Researcher: The target is the S1 motif domain of small ribosomal subunit protein bS1 from Rickettsia typhi.

Target sequence: GTIIKAPIRNITDFGIFVVLGNNMDGMIHEGDISWEDNGTDLLKSYKKGDEIECKVLAINFEKEQVSLGIK

Starting nanobody, numbered sequentially: EVQLVESGGGVVQPGGSLRLSCAASGFSISGYWMYWYRQAAGIERELIARIGVSGNTYYVDSVKGRFTISRDNSENTMYLQMNSLRAEDTGLYYCAKLDWENGEPTELIWGQGTLVTVSS

The two are predicted to dock like this:
């Protein structure tokens, strides 16, 4: 549930990948990006290097993967 | 090792119901988006439903109102409740998990599938 800010590393059809410390690989799934009726349009409005405010939904320490959402 | 094992398929009459299960091992389903796909003979696999980490769901129009995706995190199992089944729902049903590495998605991880046959 923790809110963090992280720079965008990569934008793909599956979602947005962000830079996290400690070799963690964070992803905001495309299905979590839109709270509005234009989810695909919101994905197009982000670009690499932008900082995005996201919420930690789950952490898999073994795989070094973090599932993130947008509030 | 990540594994997905589907079960619950069978033969059912039109208008009938089935509940499919997808038992996961090697990871916790509570932390990932999970998917149901199906494949009829001679056709590409098609996405039919997905469920997110926060419980948000998506369905293709052909199954909306008839199918319900859910999960039980304590059992590490995802479900697909299929009601009002039709002949065109016949096919092999797969669950899938998105994986990623180094800021890139990888291929979906698939189960072996469970066969659903809708016929009189």
């Amino acid at each position: 549930g923790t809110i963090i800010k992280a720079p965008i590393r990569n934008i793909t059809d599956f979602g947005i990948f962000v830079v996290l410390g400690n070799n963690m690989d964070g992803m905001i799934h495309e299905g979590d990006i839109s709270w509005e009726d234009n989810g695909t349009d919101l994905l197009k409005s982000y670009k690499k290097g932008d900082e995005i405010e996201c919420k930690v939904l789950a952490i898999n320490f073994e795989k070094e993967q973090v599932s993130l959402g947008i509030k | 090792e990540v594994q997905l094992v589907e079960s619950g398929g069978g033969v059912v009459q039109p208008g009938g119901s089935l509940r499919l299960s997808c038992a996961a091992s090697g990871f916790s389903i509570s932390g990932y988006w999970m998917y149901w796909y199906r494949q009829a003979a001679g056709i590409e696999r098609e996405l039919i439903a997905r469920i997110g980490v926060s419980g948000n769901t998506y369905y293709v129009d052909s199954v909306k109102g008839r199918f319900t995706i859910s999960r039980d995190n304590s059992e590490n199992t995802m479900y697909l409740q299929m009601n009002s089944l039709r002949a065109e729902d016949t096919g092999l049903y797969y669950c899938a998990k998105l994986d990623w590495e180094n800021g890139e998605p990888t291929e979906l991880i698939w189960g072996q599938g469970t066969l659903v046959t809708v016929s009189s």

Modeller: All structures and outcomes here are computed predictions, and none has been confirmed by experiment.

Researcher: What do the nanobody mutations G31M in CDR1 and Y58F in CDR2 do?

Modeller: The design is predicted to bind more tightly and becomes the reference for further mutations. M31 keeps the backbone hydrogen bond to target S67 and adds packing against A58, I59 and N60. F58 rests on target G31 and W35, where tyrosine had no lasting contact. Either new nonpolar contact could explain the gain.

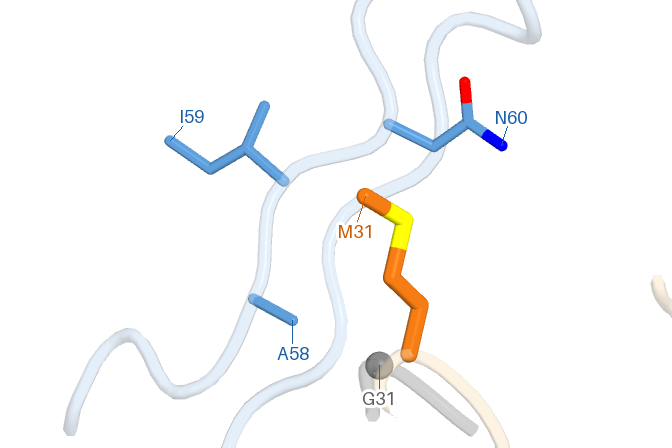
G31M beside target A58, I59 and N60, with the old residue gray, the new one orange and target residues blue. In every panel, a dashed line is a polar contact in that particular model; only those that persist from model to model count as bonds in the text.

Researcher: What about V53A in CDR2, with D99N and G103H in CDR3?

Modeller: Predicted binding is far weaker, with no reliable placement on the target. In the reference, V53 touches target L57, D99 forms a salt bridge with target K63, and the G103 backbone bonds to target N10 and D25. Reduced packing, lost charge or a crowded loop could each contribute.

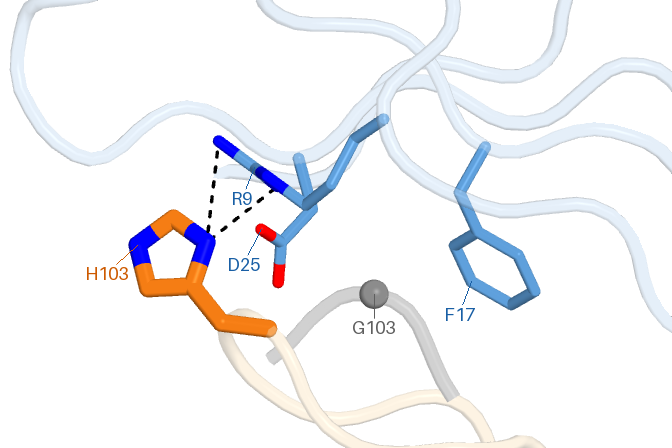
G103H near target R9, F17 and D25.

Researcher: And Y32T with W33T in CDR1?

Modeller: That pair is predicted to bind much more weakly, and its pose is uncertain. Y32 normally hydrogen-bonds to target N60 and Q65, while W33 lies against target H29, G31 and D32, bonding to the last. Threonines are probably too short to replace these rings.

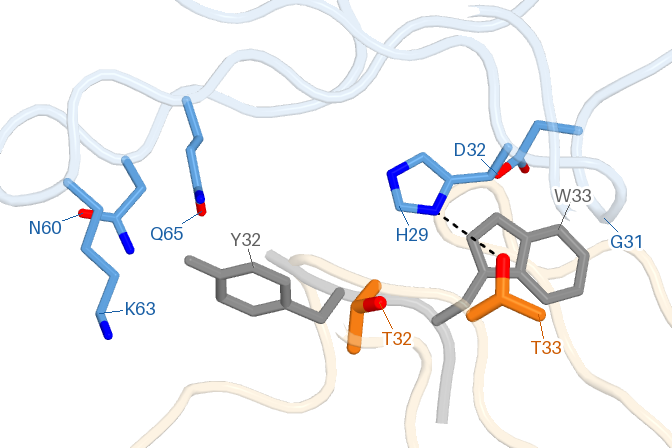
Y32T and W33T with target H29, G31, D32, N60 and Q65.

Researcher: How does S54V in CDR2 fare with P105G and T106A in CDR3?

Modeller: It is predicted to bind more tightly, so all three mutations enter the reference. V54 packs against target L57, which serine only grazed, and A106 gains contact with target F14, as does binder Y35. These nonpolar contacts may outweigh the loss of proline's packing on target T12, F14 and F17 and of binder D99's salt bridge, though no mutation is isolated.

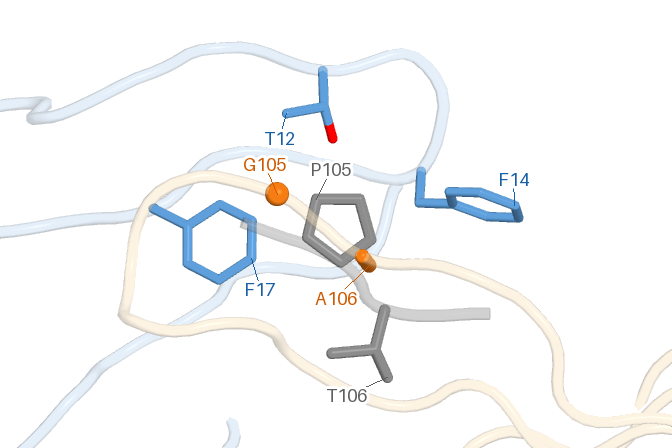
P105G and T106A beside target T12, F14 and F17.

Researcher: What happens with E101R and N102L in CDR3?

Modeller: The variant is expected to bind far more weakly. R101 gains a hydrogen bond to the backbone of target K63, and L102 meets target R9 and D25, where asparagine only brushed D25. Binder F58 loses target D37, but the contacts hardly explain so large a drop.

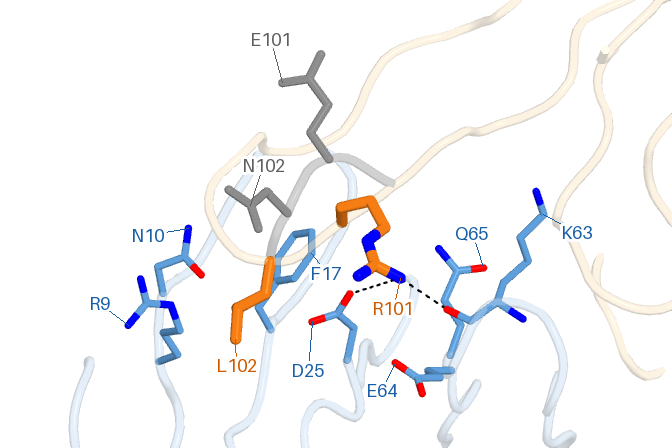
E101R and N102L near target R9, D25 and K63.

Researcher: Suppose E101R and N102L come with S30K in CDR1?

Modeller: Predicted binding is again much weaker than the reference. Position 30 stays clear of the target, R101 grazes target F17, L102 touches target D25, and binder E104 loses its backbone bond to target N10. The shared CDR3 pair is the likely cause.

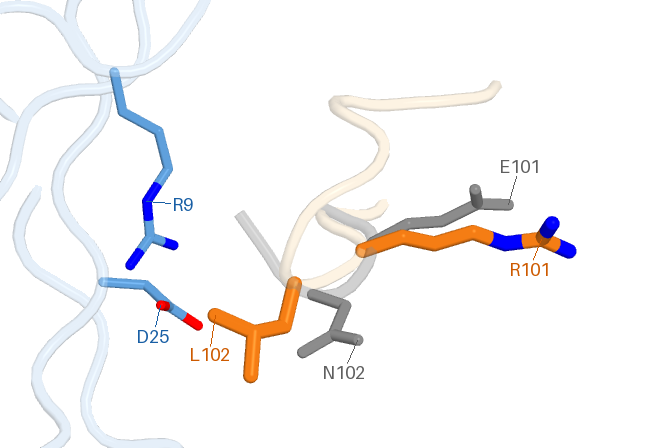
E101R and N102L with target R9 and D25.

Researcher: What about T57A in CDR2 and E107R in CDR3?

Modeller: This design is predicted to bind more tightly and becomes the reference. Position 57 has no stable target contact before or after, and position 107 only skims target F14 either way, so the contacts leave the gain unexplained.

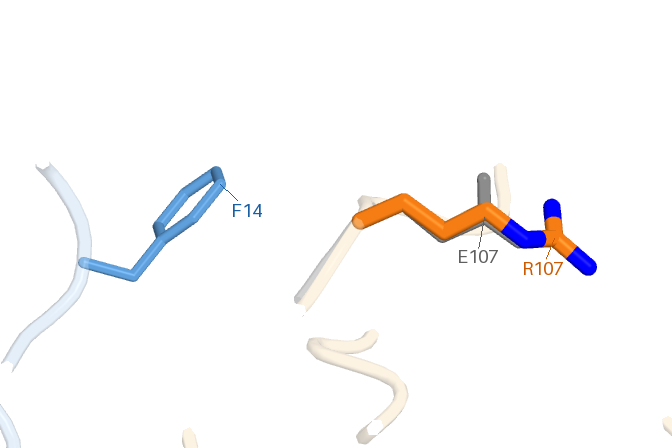
E107R beside target F14.

Researcher: And Y35G in CDR1, with L98K and E104D in CDR3?

Modeller: Modelled binding is far weaker, with no dependable pose. In the reference, Y35 and L98 both touch target F14, Y35 bonds to target H29, and E104 lies along target R9. Removing a ring and placing a charge by that nonpolar patch plausibly both hurt.

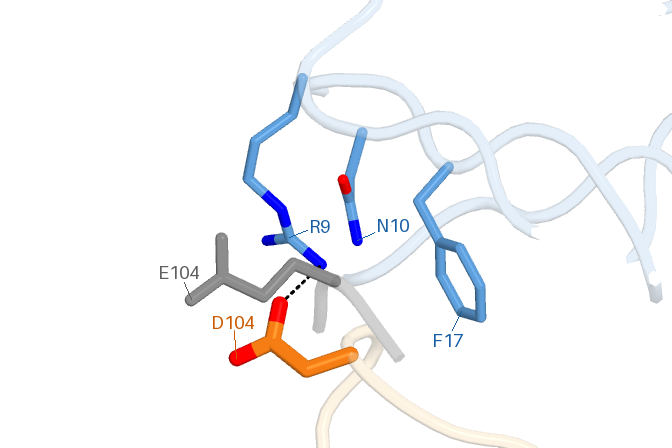
E104D near target R9, N10 and F17.

Researcher: How do W33Y and Y35R in CDR1 compare with the reference?

Modeller: The nanobody is predicted to bind much more weakly and cannot be placed with confidence. Tyrosine may cover target H29, G31 and D32 less well than tryptophan, and arginine may be a poor substitute for the ring against target F14.

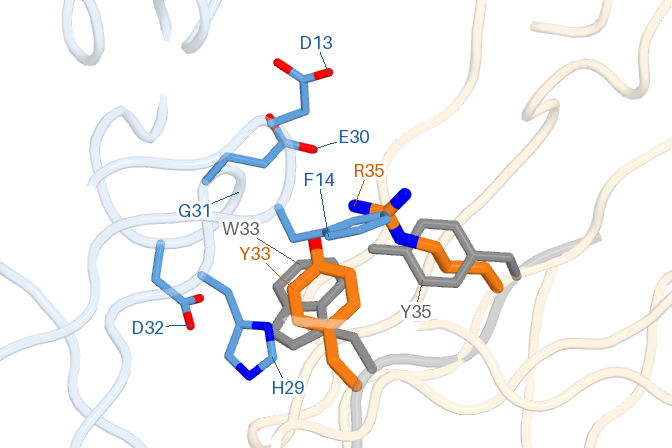
W33Y and Y35R with target F14, H29, G31 and D32.

Researcher: What do M31L in CDR1 and A106S in CDR3 give?

Modeller: They weaken predicted binding. L31 touches target N60 as methionine does, but S106 nearly loses alanine's contact with target F14, and binder E104 comes off target R9. A hydroxyl may suit the phenyl ring poorly, although leucine could share the blame.

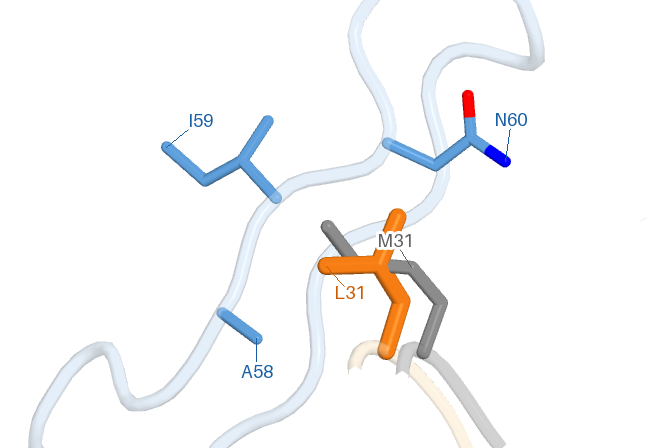
M31L beside target A58, I59 and N60.

Researcher: And the trial with Y32L in CDR1 and F58Y in CDR2?

Modeller: It is predicted to bind far more weakly. L32 loses tyrosine's hydrogen bonds to target N60 and Q65. Y58 keeps much of phenylalanine's packing and adds bonds to target K71 and the backbone of G31 and S34, apparently without compensating.

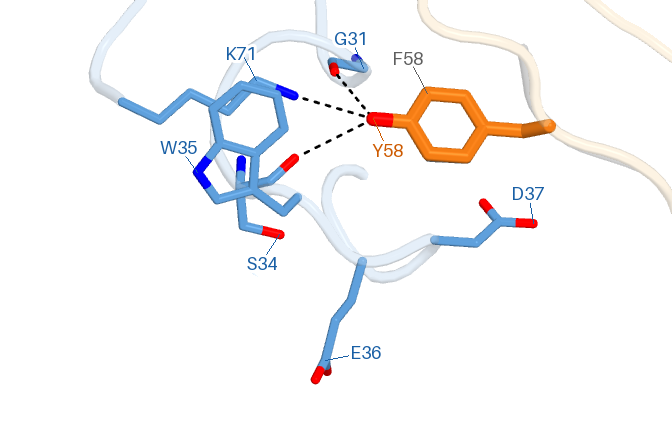
F58Y among target G31, S34, D37 and K71.

Researcher: What about F58R in CDR2 with W100H in CDR3?

Modeller: Expected binding is much weaker. R58 adds bonds to the target backbone at G31, S34 and E36. H100 bonds to target D25 but lacks tryptophan's reach to G26 and V66, and binder Y32 loses target Q65. New polar contacts seem not to replace broad aromatic packing.

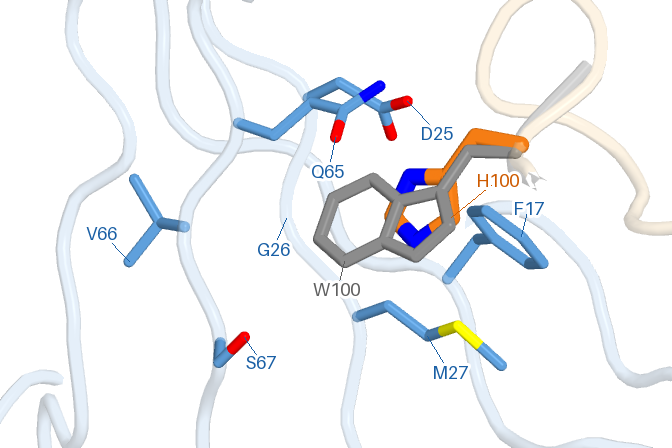
W100H with target F17, D25, G26, M27, Q65 and V66.

Researcher: How do W33N and Y35M in CDR1 fare?

Modeller: The variant is predicted to bind far more weakly, with no trustworthy pose. Both rings are gone, which probably costs their packing around target F14 and H29, and methionine has no hydroxyl to bond with that histidine.

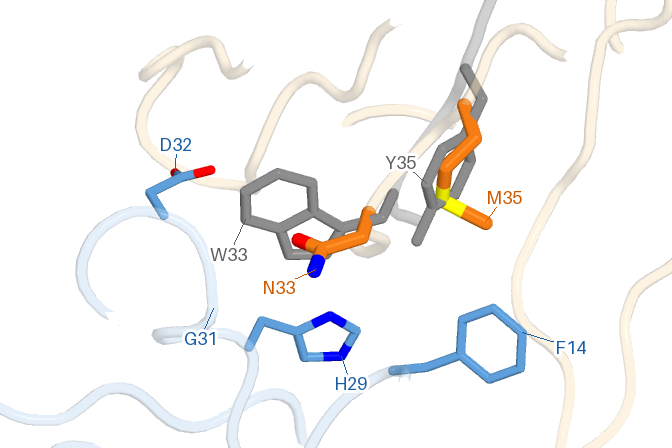
W33N and Y35M near target F14, H29, G31 and D32.

Researcher: And W33Y in CDR1, with W100K and E104A in CDR3?

Modeller: Computed binding is much weaker, and the arrangement is unresolved. The reference's W100 spreads over target F17, M27 and their neighbours, a surface that flexible, charged lysine probably fits badly. Smaller side chains at binder positions 33 and 104 may add to the loss.

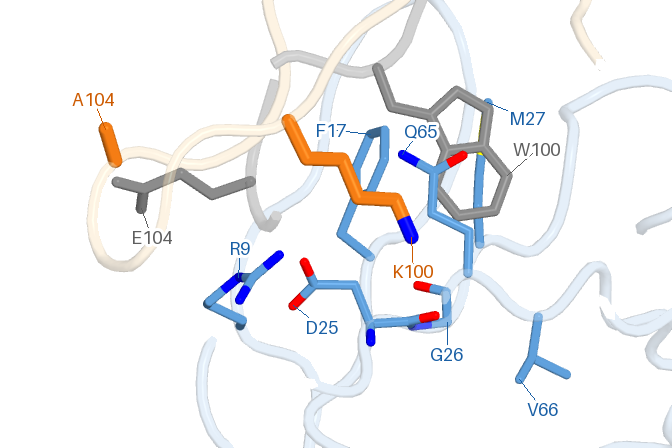
W100K and E104A with target R9, F17, M27 and V66.

Researcher: What comes of N102Y and E104Y in CDR3?

Modeller: This design is predicted to bind more weakly. Y102 settles against target R9 and D25, where asparagine made little contact, but Y104 gives up glutamate's contacts with target R9 and N10. Losing a negative charge near that arginine may matter, as may binder G103's lost backbone bond to it.

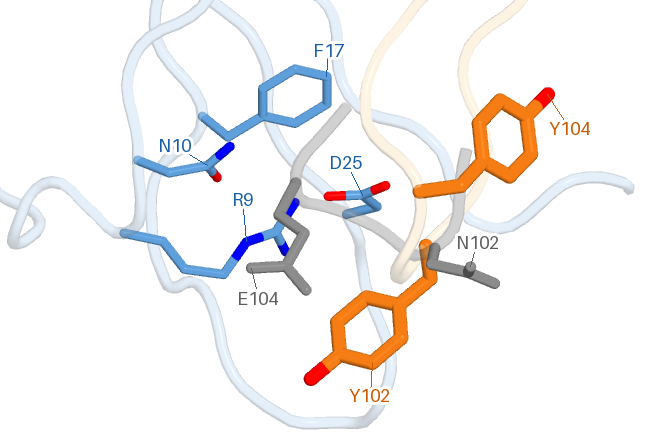
N102Y and E104Y beside target R9, N10, F17 and D25.

Researcher: What about M31H in CDR1 with L98K in CDR3?

Modeller: Predicted binding weakens greatly. H31 still touches target N60, but K98 keeps only target F14 and loses M27. Binder Y32 also loses its hydrogen bonds, and Y35 its packing. A charge on this nonpolar patch may disturb the neighbours, though histidine could too.

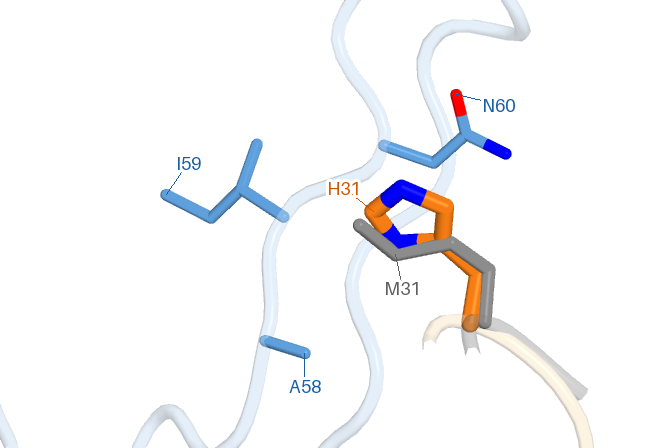
M31H near target A58, I59 and N60.

Researcher: And V54K in CDR2 with W100M in CDR3?

Modeller: The pair is modelled to bind far more weakly. K54 retains contact with target L57, while M100 misses target G26 and V66, and binder Y32 loses target Q65. Being hydrophobic may not suffice at position 100, but the lysine's effect cannot be separated.

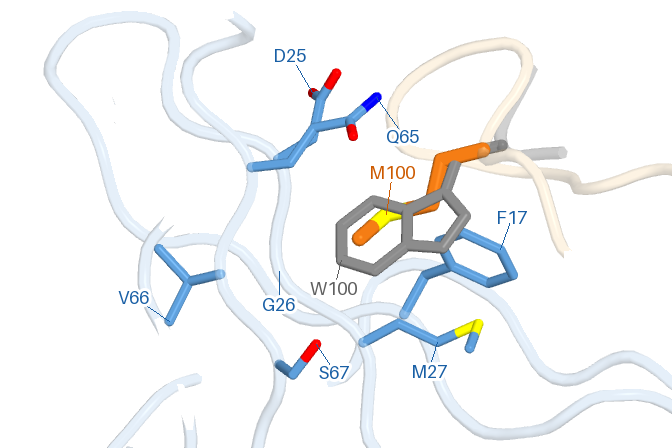
W100M with target F17, G26, M27, Q65 and V66.

Researcher: What do Y35L in CDR1, Y59K in CDR2 and W100L in CDR3 do?

Modeller: They make predicted binding much weaker and leave no convincing pose. Y59 only brushes target D37 in the reference, so the likelier cause is replacing the rings that cover target F14, F17 and M27 with smaller leucines.

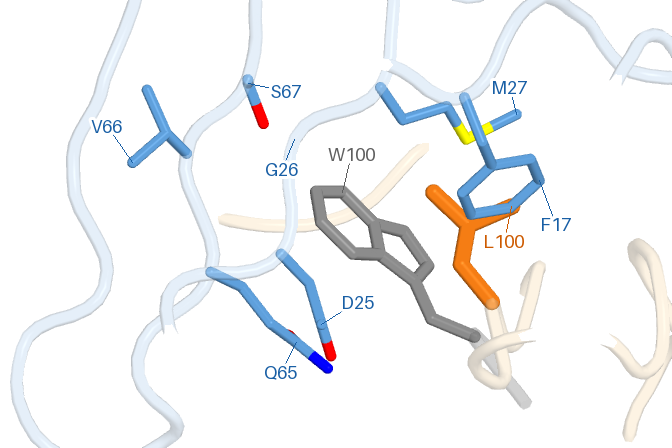
W100L, laid onto the reference pose, near target F17, M27, Q65 and V66.

Researcher: And Y32S in CDR1, R50H in CDR2 and N102E in CDR3?

Modeller: The nanobody is predicted to bind far more weakly, with its position uncertain. R50 forms salt bridges with target E30 and D37, which a shorter, mostly neutral histidine is unlikely to keep. S32 probably cannot reach target N60 and Q65, whereas N102 has little contact to lose.

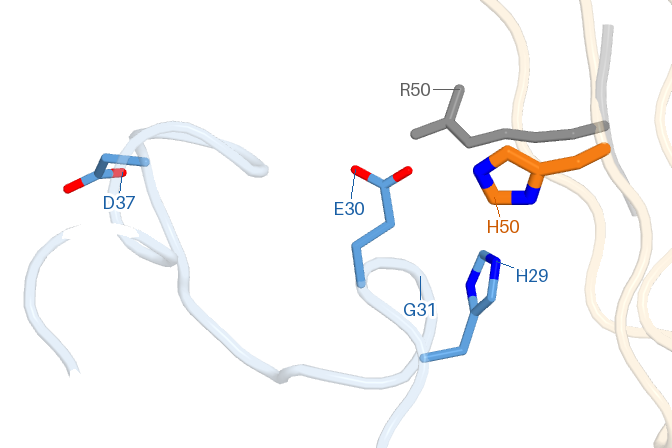
R50H beside target H29, E30, G31 and D37.

Researcher: Which design is best overall?

Modeller: The one carrying G31M, S54V, T57A, Y58F, P105G, T106A and E107R. It is predicted to bind far more tightly than the start, with a confidently modelled interface.

Final sequence: EVQLVESGGGVVQPGGSLRLSCAASGFSISMYWMYWYRQAAGIERELIARIGVVGNAFYVDSVKGRFTISRDNSENTMYLQMNSLRAEDTGLYYCAKLDWENGEGARLIWGQGTLVTVSS

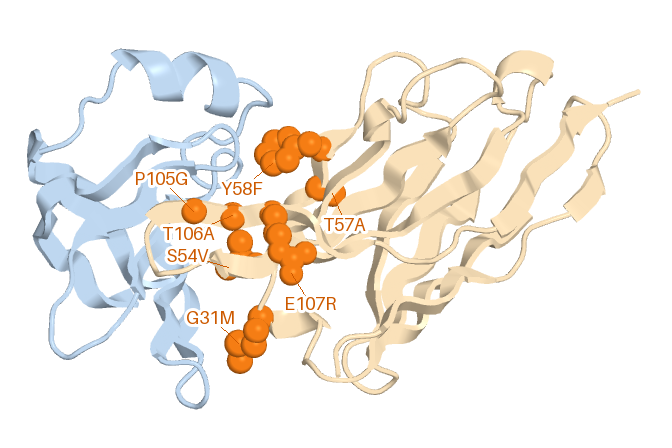
The final complex, with the target pale blue, the binder pale orange and side chains that differ from the start as orange spheres.

Researcher: What does this target want from a binder?

Modeller: The predictions favor an aromatic core: binder W100 across target F17, M27 and V66, W33 against target H29, G31 and D32, Y35 by target F14 and H29, and Y32 bonding to target N60 and Q65.

Around it they favor nonpolar side chains, with L98, A106 and L108 on target F14, V54 on target L57, M31 on target N60 and F58 on the target's G31 to D37 loop. Complementary charges fit too, with R50 facing target E30 and D37, and E104 beside target R9.

They disfavor shrinking the core rings, placing lysine at binder position 98 or 100, pairing E101R with N102L, and giving up core contacts for hydrogen bonds elsewhere. Because the mutations come in groups, each single-position preference remains an inference.